Side-chain replacements in a minibinder against a NifU domain-containing protein

The target was the NIF system FeS cluster assembly NifU N-terminal domain-containing protein from Caudoviricetes.

Target sequence: MAIQFRTQEIYANDLEVGDSFLYRDQYICTIEGIEDRGDKSLLLRVVSTTFGGMDLRFDVILRNWDVATVVIAQVGGCGSATHHEFQELVDQLRKLVKDAKGMAKLEHEKLSLWGEGYFQGKEAAFSLAAQWIEELI

Starting binder sequence: QSRKERIAIIIVKLADEGWDLTWMAVRNGMSPEEFERARRRLARRLVREYFSSPREVEEATELIVRRFEKFSRARKRIFEDVKRRVQ

Co-folded model of the target and the binder:
């Protein structure tokens, strides 16, 4: 299965440290530093890992309005490490949802109105958090 | 830690601490205006744990606050239901 990337076109002036972009449509470069040159251009200090596993660090100069193709996600390979990490977090949050639901039931059985409401709110809050993180995957 | 990972961690902390803040606001009769200010202060504090530059802090805080507004209807329902049950 061929490896593909989700990308987004962004003006160079909107790039941030930590972003990855396709340099010359071949190299994935991760930004380690950005310096405003003061002449409507940016100096990007980047790292790119070669197919042989060697990190290459070099500078890229872009004008503020040059378009960079930012890599958002890797698609089509075996699940990415980032995807697995977020799925584990979602699973942990869903466990917290179940725990909060159980605690609300225990408080209900004790006739503790404030306790029951508190844990029902935790249940909803963790459910919303899980939903947001699923949207990041 | 990547930017996405930092945002995800902040979301988890805000779900926990944000509900504790909501619970306290209900119990103490906090006004909607006081509650909005308190929520924004909490979001900024949590963002500052993971972002250092003032620009990054401002941008991430607005992203987090905007996402909360997407779910404000659901939170408002829980808030009003608890308030009704205690009165």
């Amino acid at each position: 299965m061929a490896i593909q990337f989700r990308t987004q076109e962004i003006y160079a002036n909107d790039l941030e440290v930590g972003d990855s972009f396709l340099y010359r449509d071949q190299y994935i470069c991760t930004i380690e530093g950005i310096e405003d040159r003061g002449d409507k251009s940016l100096l990007l200090r980047v790292v790119s890992t070669t197919f042989g596993g060697m990190d290459l660090r070099f500078d890229v100069i872009l004008r503020n309005w040059d378009v960079a193709t930012v890599v958002i996600a890797q698609v089509g390979g075996c699940g990415s490490a980032t995807h697995h990490e977020f799925q584990e977090l979602v699973d942990q949050l869903r466990k917290l949802v179940k725990d909060a639901k159980g605690m609300a039931k225990l408080e209900h059985e004790k006739l503790s109105l404030w306790g029951e409401g508190y844990f029902q709110g935790k249940e909803a809050a963790f459910s919303l958090a899980a939903q947001w993180i699923e949207e990041l995957i | 830690q990547s930017r996405k990972e930092r945002i995800a961690i902040i979301i988890v902390k805000l779900a926990d601490e944000g509900w504790d803040l909501t619970w306290m606001a209900v119990r103490n009769g906090m006004s909607p205006e006081e509650f909005e200010r308190a929520r924004r202060r909490l979001a900024r504090r949590l963002v500052r744990e993971y972002f250092s530059s003032p620009r990054e802090v401002e941008e991430a805080t607005e992203l987090i606050v905007r996402r909360f507004e997407k779910f404000s209807r659901a939170r408002k329902r829980i808030f009003e239901d608890v308030k009704r049950r205690v009165q």

All structures and changes in binding were computed predictions rather than laboratory measurements.

1. For R3A with K4R, the prediction was essentially no change in binding, and the starting design remained the incumbent. In binder helix 1, position 3 made no lasting contact as either arginine or alanine. Arg4 lay against target Phe86, as the lysine had, and added a hydrogen bond to the backbone of target Leu136 in a shifted pose, without evident benefit.

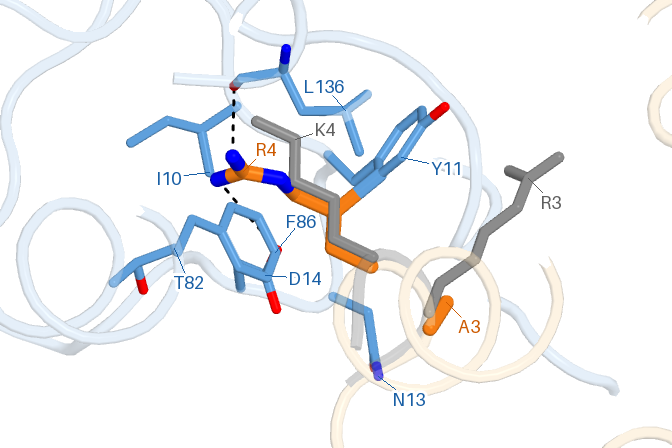
K4R and R3A near target Phe86 and Leu136, with old side chains gray, new ones orange and target residues blue. Only one of the repeated predictions is pictured each time, with dashes for its possible hydrogen bonds; a bond that most other predictions lack is treated as absent in the text.

2. When R27L and V86Y were modelled, the stability of the complex was about the same, and neither was retained. Leu27 in binder helix 1 preserved the arginine's contact with target Trp114. In helix 3, Tyr86 exchanged the valine's contact with Trp114 for target Leu111, Leu113 and a hydrogen bond to Glu116, apparently an even trade.

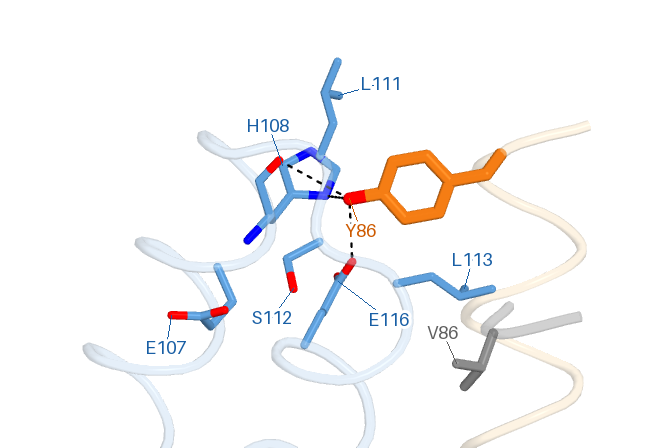
V86Y with target Leu111, Leu113 and Glu116.

3. I11V and R85K were expected to leave affinity intact, and the incumbent stood. The pose shifted, and the shorter Val11 in binder helix 1 still met target Ala129 and Trp132 but no longer reached Ile133. Lys85 in helix 3, long and basic like the arginine it replaced, continued to rest on target Leu113.

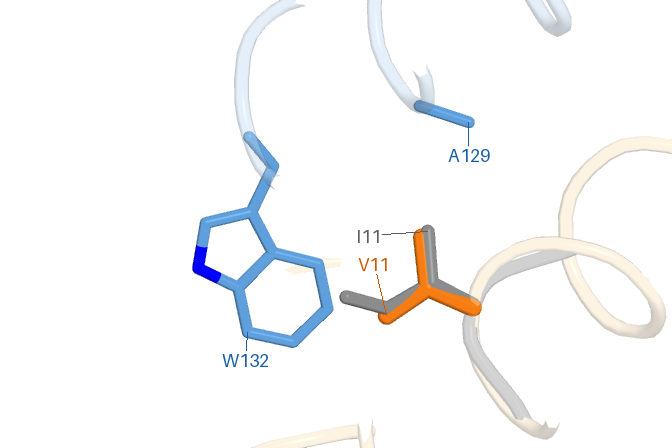
I11V with target Ala129 and Trp132.

4. Together, E5M, W23F and F71L made the binder adhere more tightly in the prediction, and this candidate became the incumbent. In helix 1, binder Glu5 had placed a negative charge near target Glu85, whereas neutral Met5 lay against both Glu85 and Phe86. Binder Phe23 kept target Trp114 and Tyr118 but lost Gly117, while Leu71 in helix 3 added target Ala125 to Leu128 and Trp132. Relief of charge repulsion was a plausible contributor, although no replacement was tested alone.

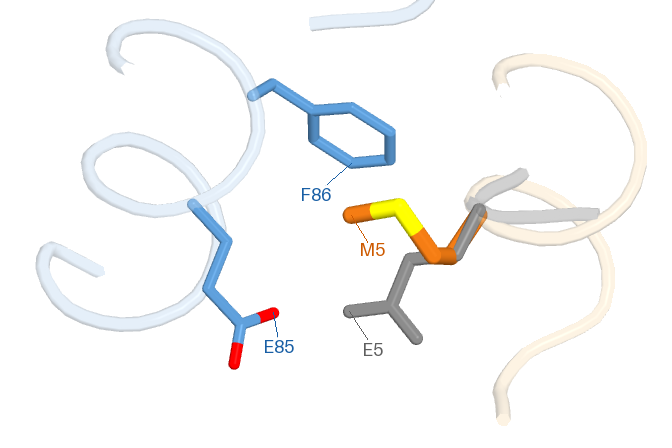
E5M with target Glu85 and Phe86.

5. The candidate carrying W19V and V82D was predicted to bind worse and was set aside. Val19 in binder helix 1 still touched target Tyr118, Gly121 and Lys122 but lacked the tryptophan's hydrogen bond to the Tyr118 backbone. In helix 3, Asp82 gave up the valine's contacts with target Leu113 and Trp114. The pose shifted, and binder Val86 also left Leu113. A carboxylate probably suited this hydrophobic patch poorly, though either replacement could have contributed.

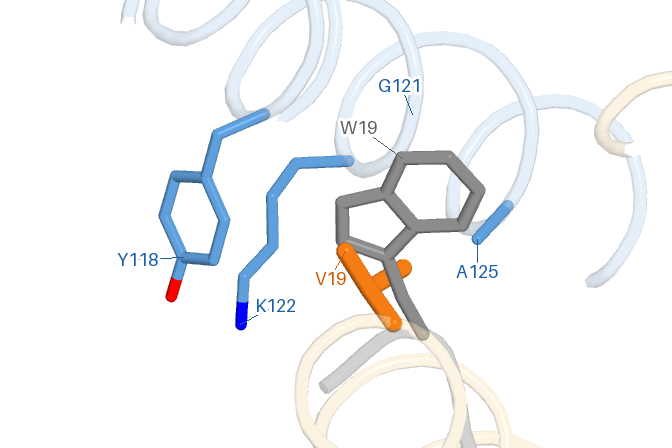
W19V with target Tyr118, Gly121 and Lys122.

6. Relative to the incumbent, the I9R candidate was computed to bind far more tightly, and it was carried forward. Ile9 in binder helix 1 had no stable target contact, and Arg9 only grazed target Leu89, while a salt bridge appeared between binder Arg3 and target Glu16. These contacts hardly explained so large an effect. Exchanging an unused hydrophobic side chain for a basic one may have favored the bound arrangement indirectly.

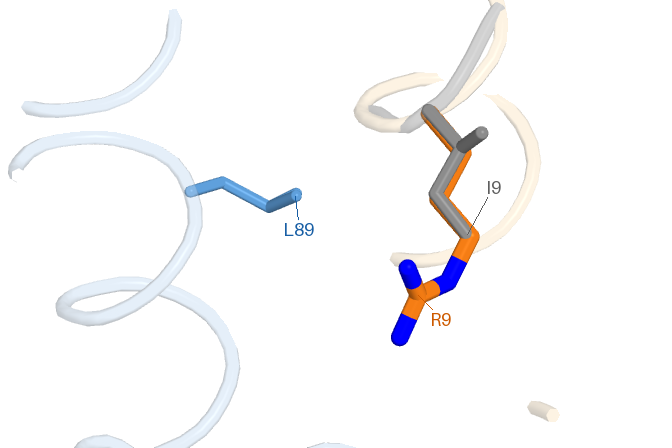
I9R with target Leu89.

7. The predicted verdict on K70W was no appreciable change in binding, so the lysine stayed. In binder helix 3, Lys70 had only brushed target Trp132, whereas the indole lay against both Leu128 and Trp132. Binder Lys4 gained a hydrogen bond to the backbone of target Leu136, and the salt bridge from binder Arg3 disappeared. The added hydrophobic contact brought no net advantage.

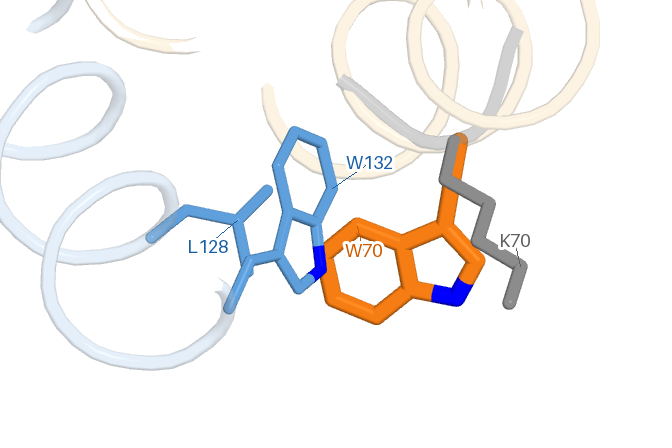
K70W with target Leu128 and Trp132.

8. When M5D and R75E were modelled, the complex was severely destabilized, and both were rejected. The pose shifted, and binder Asp5 left target Glu85 and Phe86 for Ala81. In helix 3, Glu75 lost the arginine's contact with target Ala124 and only skimmed Gly121 and Ala125. The salt bridge from binder Arg3 was also lost. Renewed repulsion from target Glu85 was a reasonable inference, but could not be separated from the charge reversal at position 75.

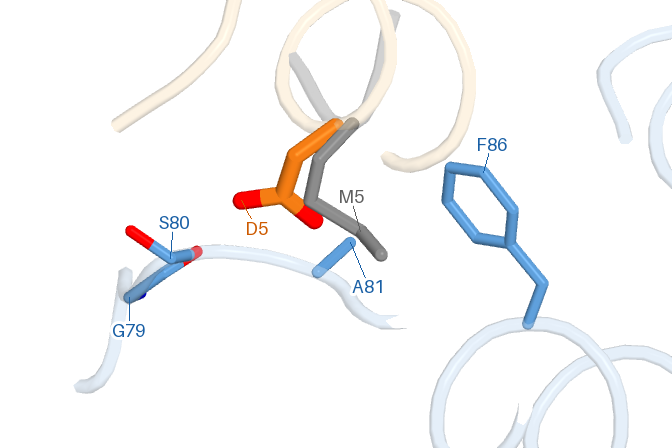
M5D with target Ala81 and Phe86.

9. I11V and A15L were expected to lower affinity greatly and were not kept. In binder helix 1, Ala15 had fitted against target Ala125 and Phe126. Leu15 instead met target Ala129 in a shifted pose, Val11 retained only target Trp132, and binder Ala8 lost target Phe86 and Ile133. Because I11V had been tolerated in candidate 3, the likelier cause was a leucine too large for the space around position 15.

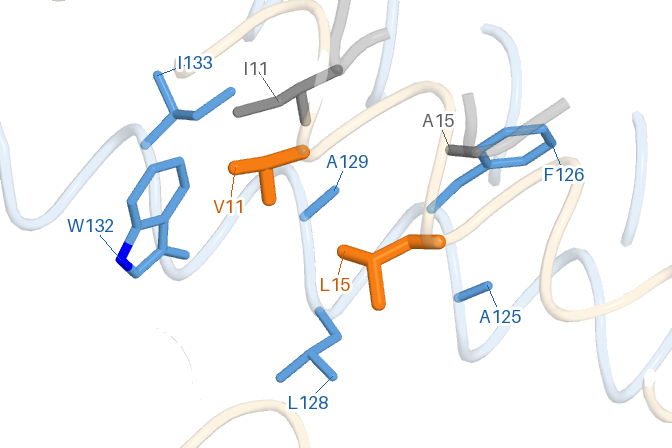
A15L and I11V with target Ala125, Phe126, Ala129 and Trp132.

10. With Q1L, M5L and D16S, the binder was predicted to hold the target much as before, and the incumbent remained. The terminal loop residue made no persistent contact in either form, and binder Leu5 reproduced the methionine's contacts with target Glu85 and Phe86. Ser16 in helix 1 kept target Phe126 but lost the salt bridge and backbone hydrogen bond to Lys122, suggesting that these polar links were dispensable.

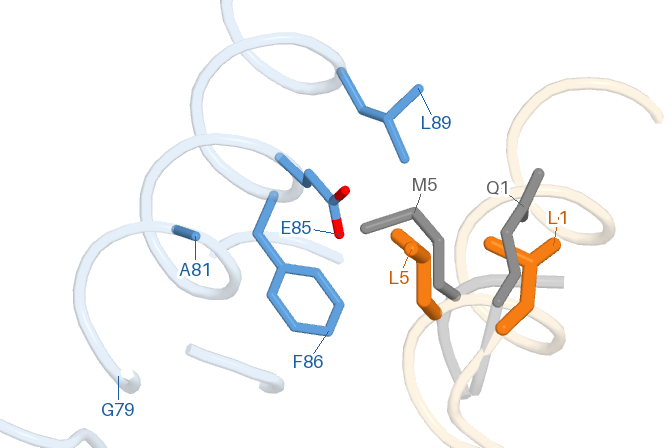
M5L and Q1L with target Glu85, Phe86 and Leu89.

11. The candidate combining K70E and R75L was predicted to bind better and became the incumbent. In binder helix 3, Glu70 settled against target Trp132, which the lysine had scarcely reached, and Leu75 maintained the contact with target Ala124. Binder Arg67 gained a salt bridge to target Glu135 as the one from binder Arg3 lapsed. Leucine may have suited the small nonpolar alanine better than a charged residue did, but the individual contributions were unresolved.

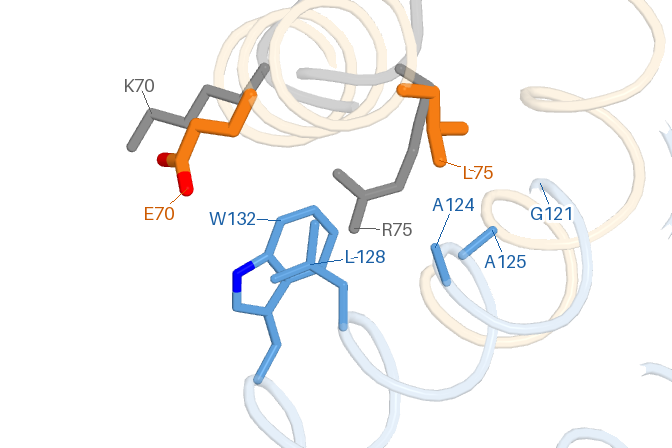
R75L and K70E with target Ala124, Leu128 and Trp132.

12. Compared with the incumbent, the candidate with R27P and L75F had weaker computed binding and was discarded. Binder Pro27 lost the contact with target Trp114. Phe75 moved from target Ala124 to Ala125, while binder Leu71 gained target Leu128 and Trp132 and binder Ile78 lost target Gly117. Proline lacks a backbone amide hydrogen and may have disturbed helix 1, although the bulkier ring in helix 3 could also have been responsible.

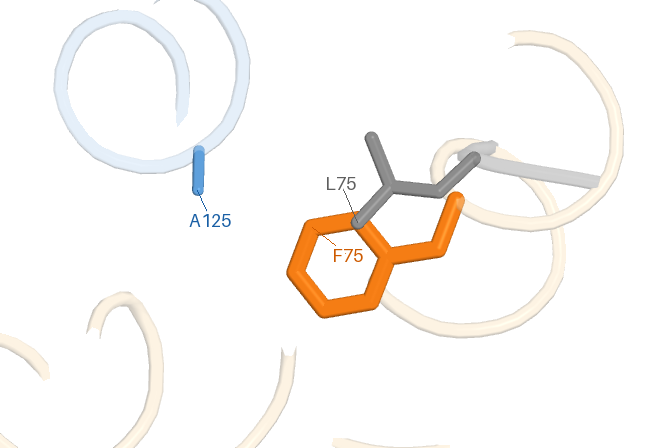
L75F with target Ala125.

13. For D16S with W19Q, the prediction was a gain in binding, and both were carried forward. Binder Ser16 again kept only target Phe126. Gln19 preserved the tryptophan's contacts, including the hydrogen bond to the target Tyr118 backbone, and added Ala125. In helix 3, Phe79 gained target Gly117 and Gly121, and Val82 gained target Leu113, although binder Asp20 and Arg85 lost salt bridges and Leu75 left target Ala124. The smaller side chains may have let helix 3 settle more favorably.

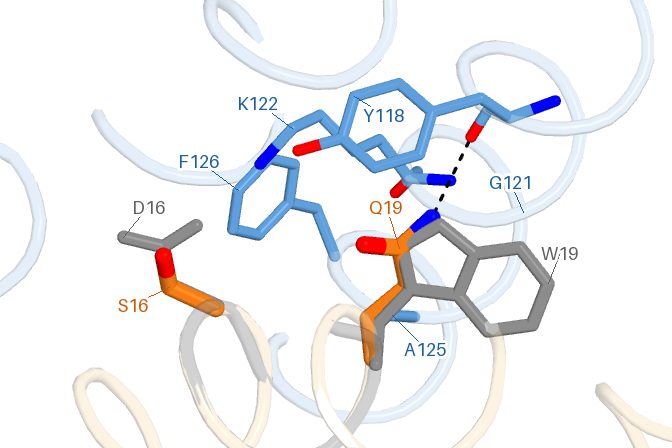
W19Q and D16S with target Tyr118, Lys122, Ala125 and Phe126.

14. Modelling K13H and F79Y left the complex essentially unaffected, and neither was adopted. Position 13 of binder helix 1 did not engage the target with either side chain. Binder Tyr79 covered target Gly117 and Gly121 just as phenylalanine had. Glycines leave a flat surface on a helix, which either ring could presumably occupy.

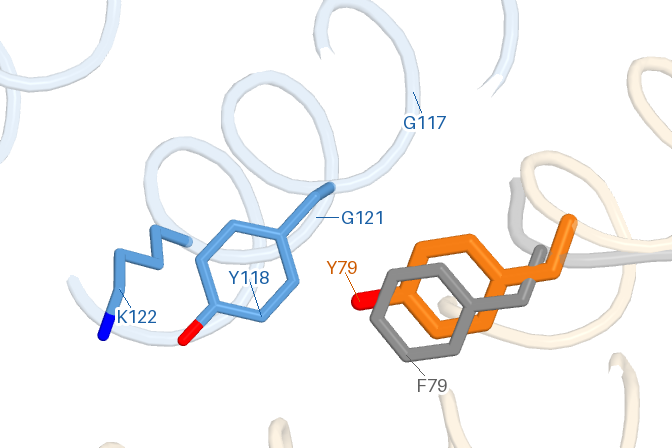
F79Y with target Gly117 and Gly121.

15. A8I and K13I were expected to lower affinity, and the incumbent was kept. Ile8 in binder helix 1 retained target Phe86 and Ile133 and added Leu136, but the salt bridge from binder Arg67 to target Glu135 was lost. Binder Ile13 found no partner on the target. Crowding at position 8 or an unused hydrophobic group at position 13 may have outweighed the added contact.

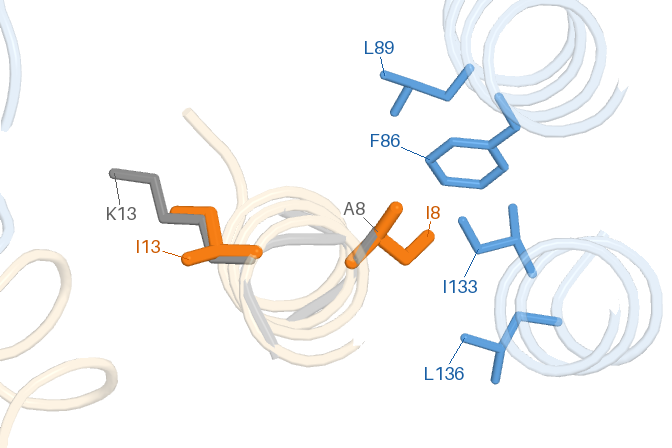
A8I and K13I with target Phe86, Ile133 and Leu136.

16. In combination, A15M, R67V and E70Y loosened the binder's predicted hold and were rejected. Binder Met15 extended beyond the alanine's contacts to target Ala129 and Trp132, while binder Ile11 lost Trp132 and Ile133. In helix 3, Val67 still touched target Trp132 but could not pair with Glu135, and Tyr70 added target Leu128. As in candidate 9, a larger residue at position 15 appeared to displace its neighbors, though the missing salt bridge offered another explanation.

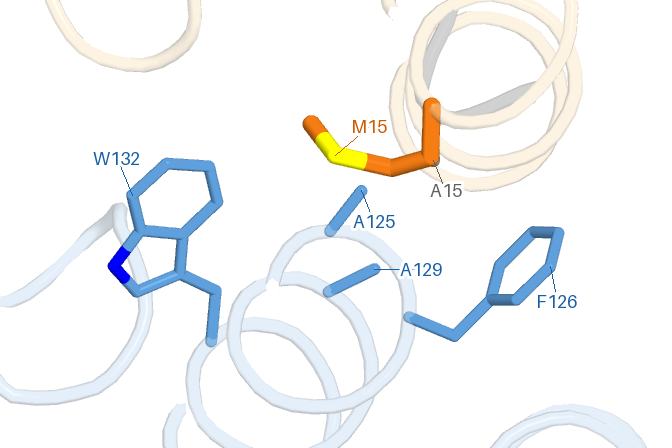
A15M with target Ala125, Phe126, Ala129 and Trp132.

17. The Q19S candidate was predicted to bind about equally well, and glutamine was retained. Binder Ser19 gave up the glutamine's packing and its hydrogen bond to the target Tyr118 backbone, bonding instead to target Lys122. That lysine also regained a backbone hydrogen bond with binder Ser16 and a salt bridge with binder Asp20, which may have compensated.

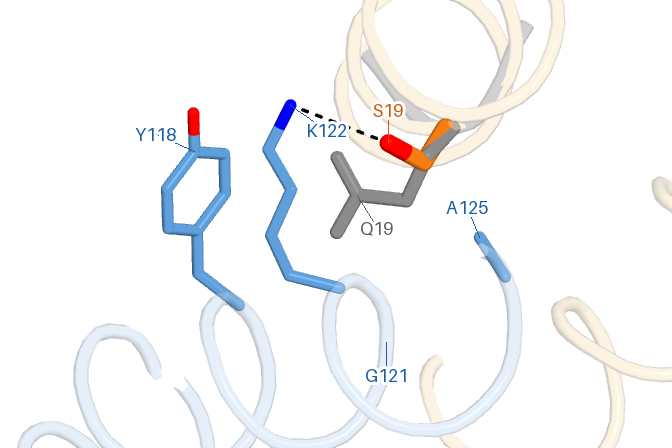
Q19S with target Tyr118 and Lys122.

18. Set against the incumbent, the candidate with R9K and I11V showed about the same computed binding and did not replace it. Binder Lys9 lost the arginine's marginal contact with target Leu89, while Val11 kept target Ala129, Trp132 and Ile133. This suggested that the benefit at position 9 came from positive charge or the removal of isoleucine, rather than from a contact specific to arginine.

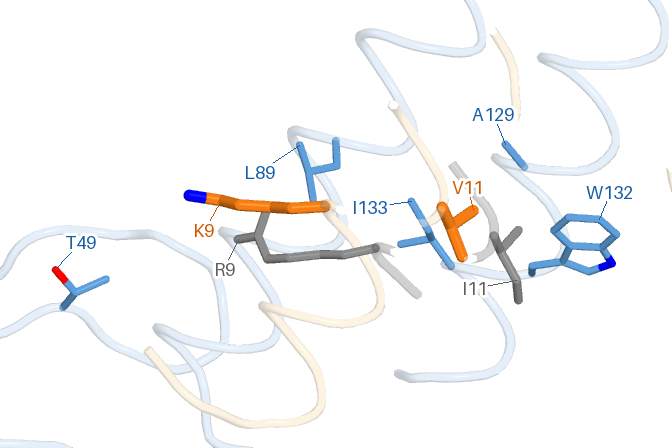
I11V and R9K with target Leu89, Ala129, Trp132 and Ile133.

The best design overall was candidate 13, which carried E5M, I9R, D16S, W19Q, W23F, K70E, F71L and R75L. It was predicted to bind far better than the starting design, and its interface was modelled with confidence.

Final binder sequence: QSRKMRIARIIVKLASEGQDLTFMAVRNGMSPEEFERARRRLARRLVREYFSSPREVEEATELIVRRFEELSRALKRIFEDVKRRVQ

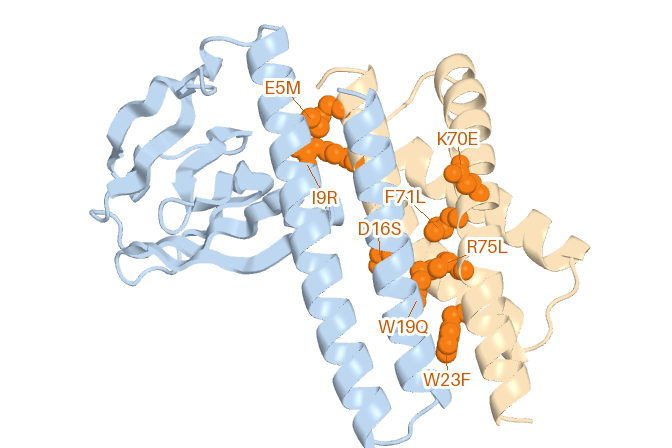
The final complex, with the target pale blue, the binder pale orange and side chains that differ from the start as orange spheres.

Taken together, the predictions favored a largely hydrophobic interface carried by binder helices 1 and 3. In helix 1, they favored methionine or leucine at position 5 beside target Glu85 and Phe86, alanine at the closely fitted positions 8 and 15, and isoleucine or valine at position 11 against target Trp132. Position 9 did best with a basic residue despite making little contact, and I9R was the only gain traced to a single replacement. Modestly sized polar residues served at positions 16 and 19, and an aromatic ring at position 23 met target Trp114 and Tyr118.

In helix 3, the favored design placed leucines at positions 71 and 75, an aromatic ring at position 79 over target Gly117 and Gly121, and valines at positions 82 and 86 against target Leu113 and Trp114, with binder Arg67 paired to target Glu135. The predictions disfavored candidates with acidic residues at positions 5, 75 or 82, added bulk at positions 8 or 15, or proline at position 27, although each of these was judged alongside other replacements. On this target, matching the size and charge of a side chain to its surroundings appeared to matter more than adding contacts.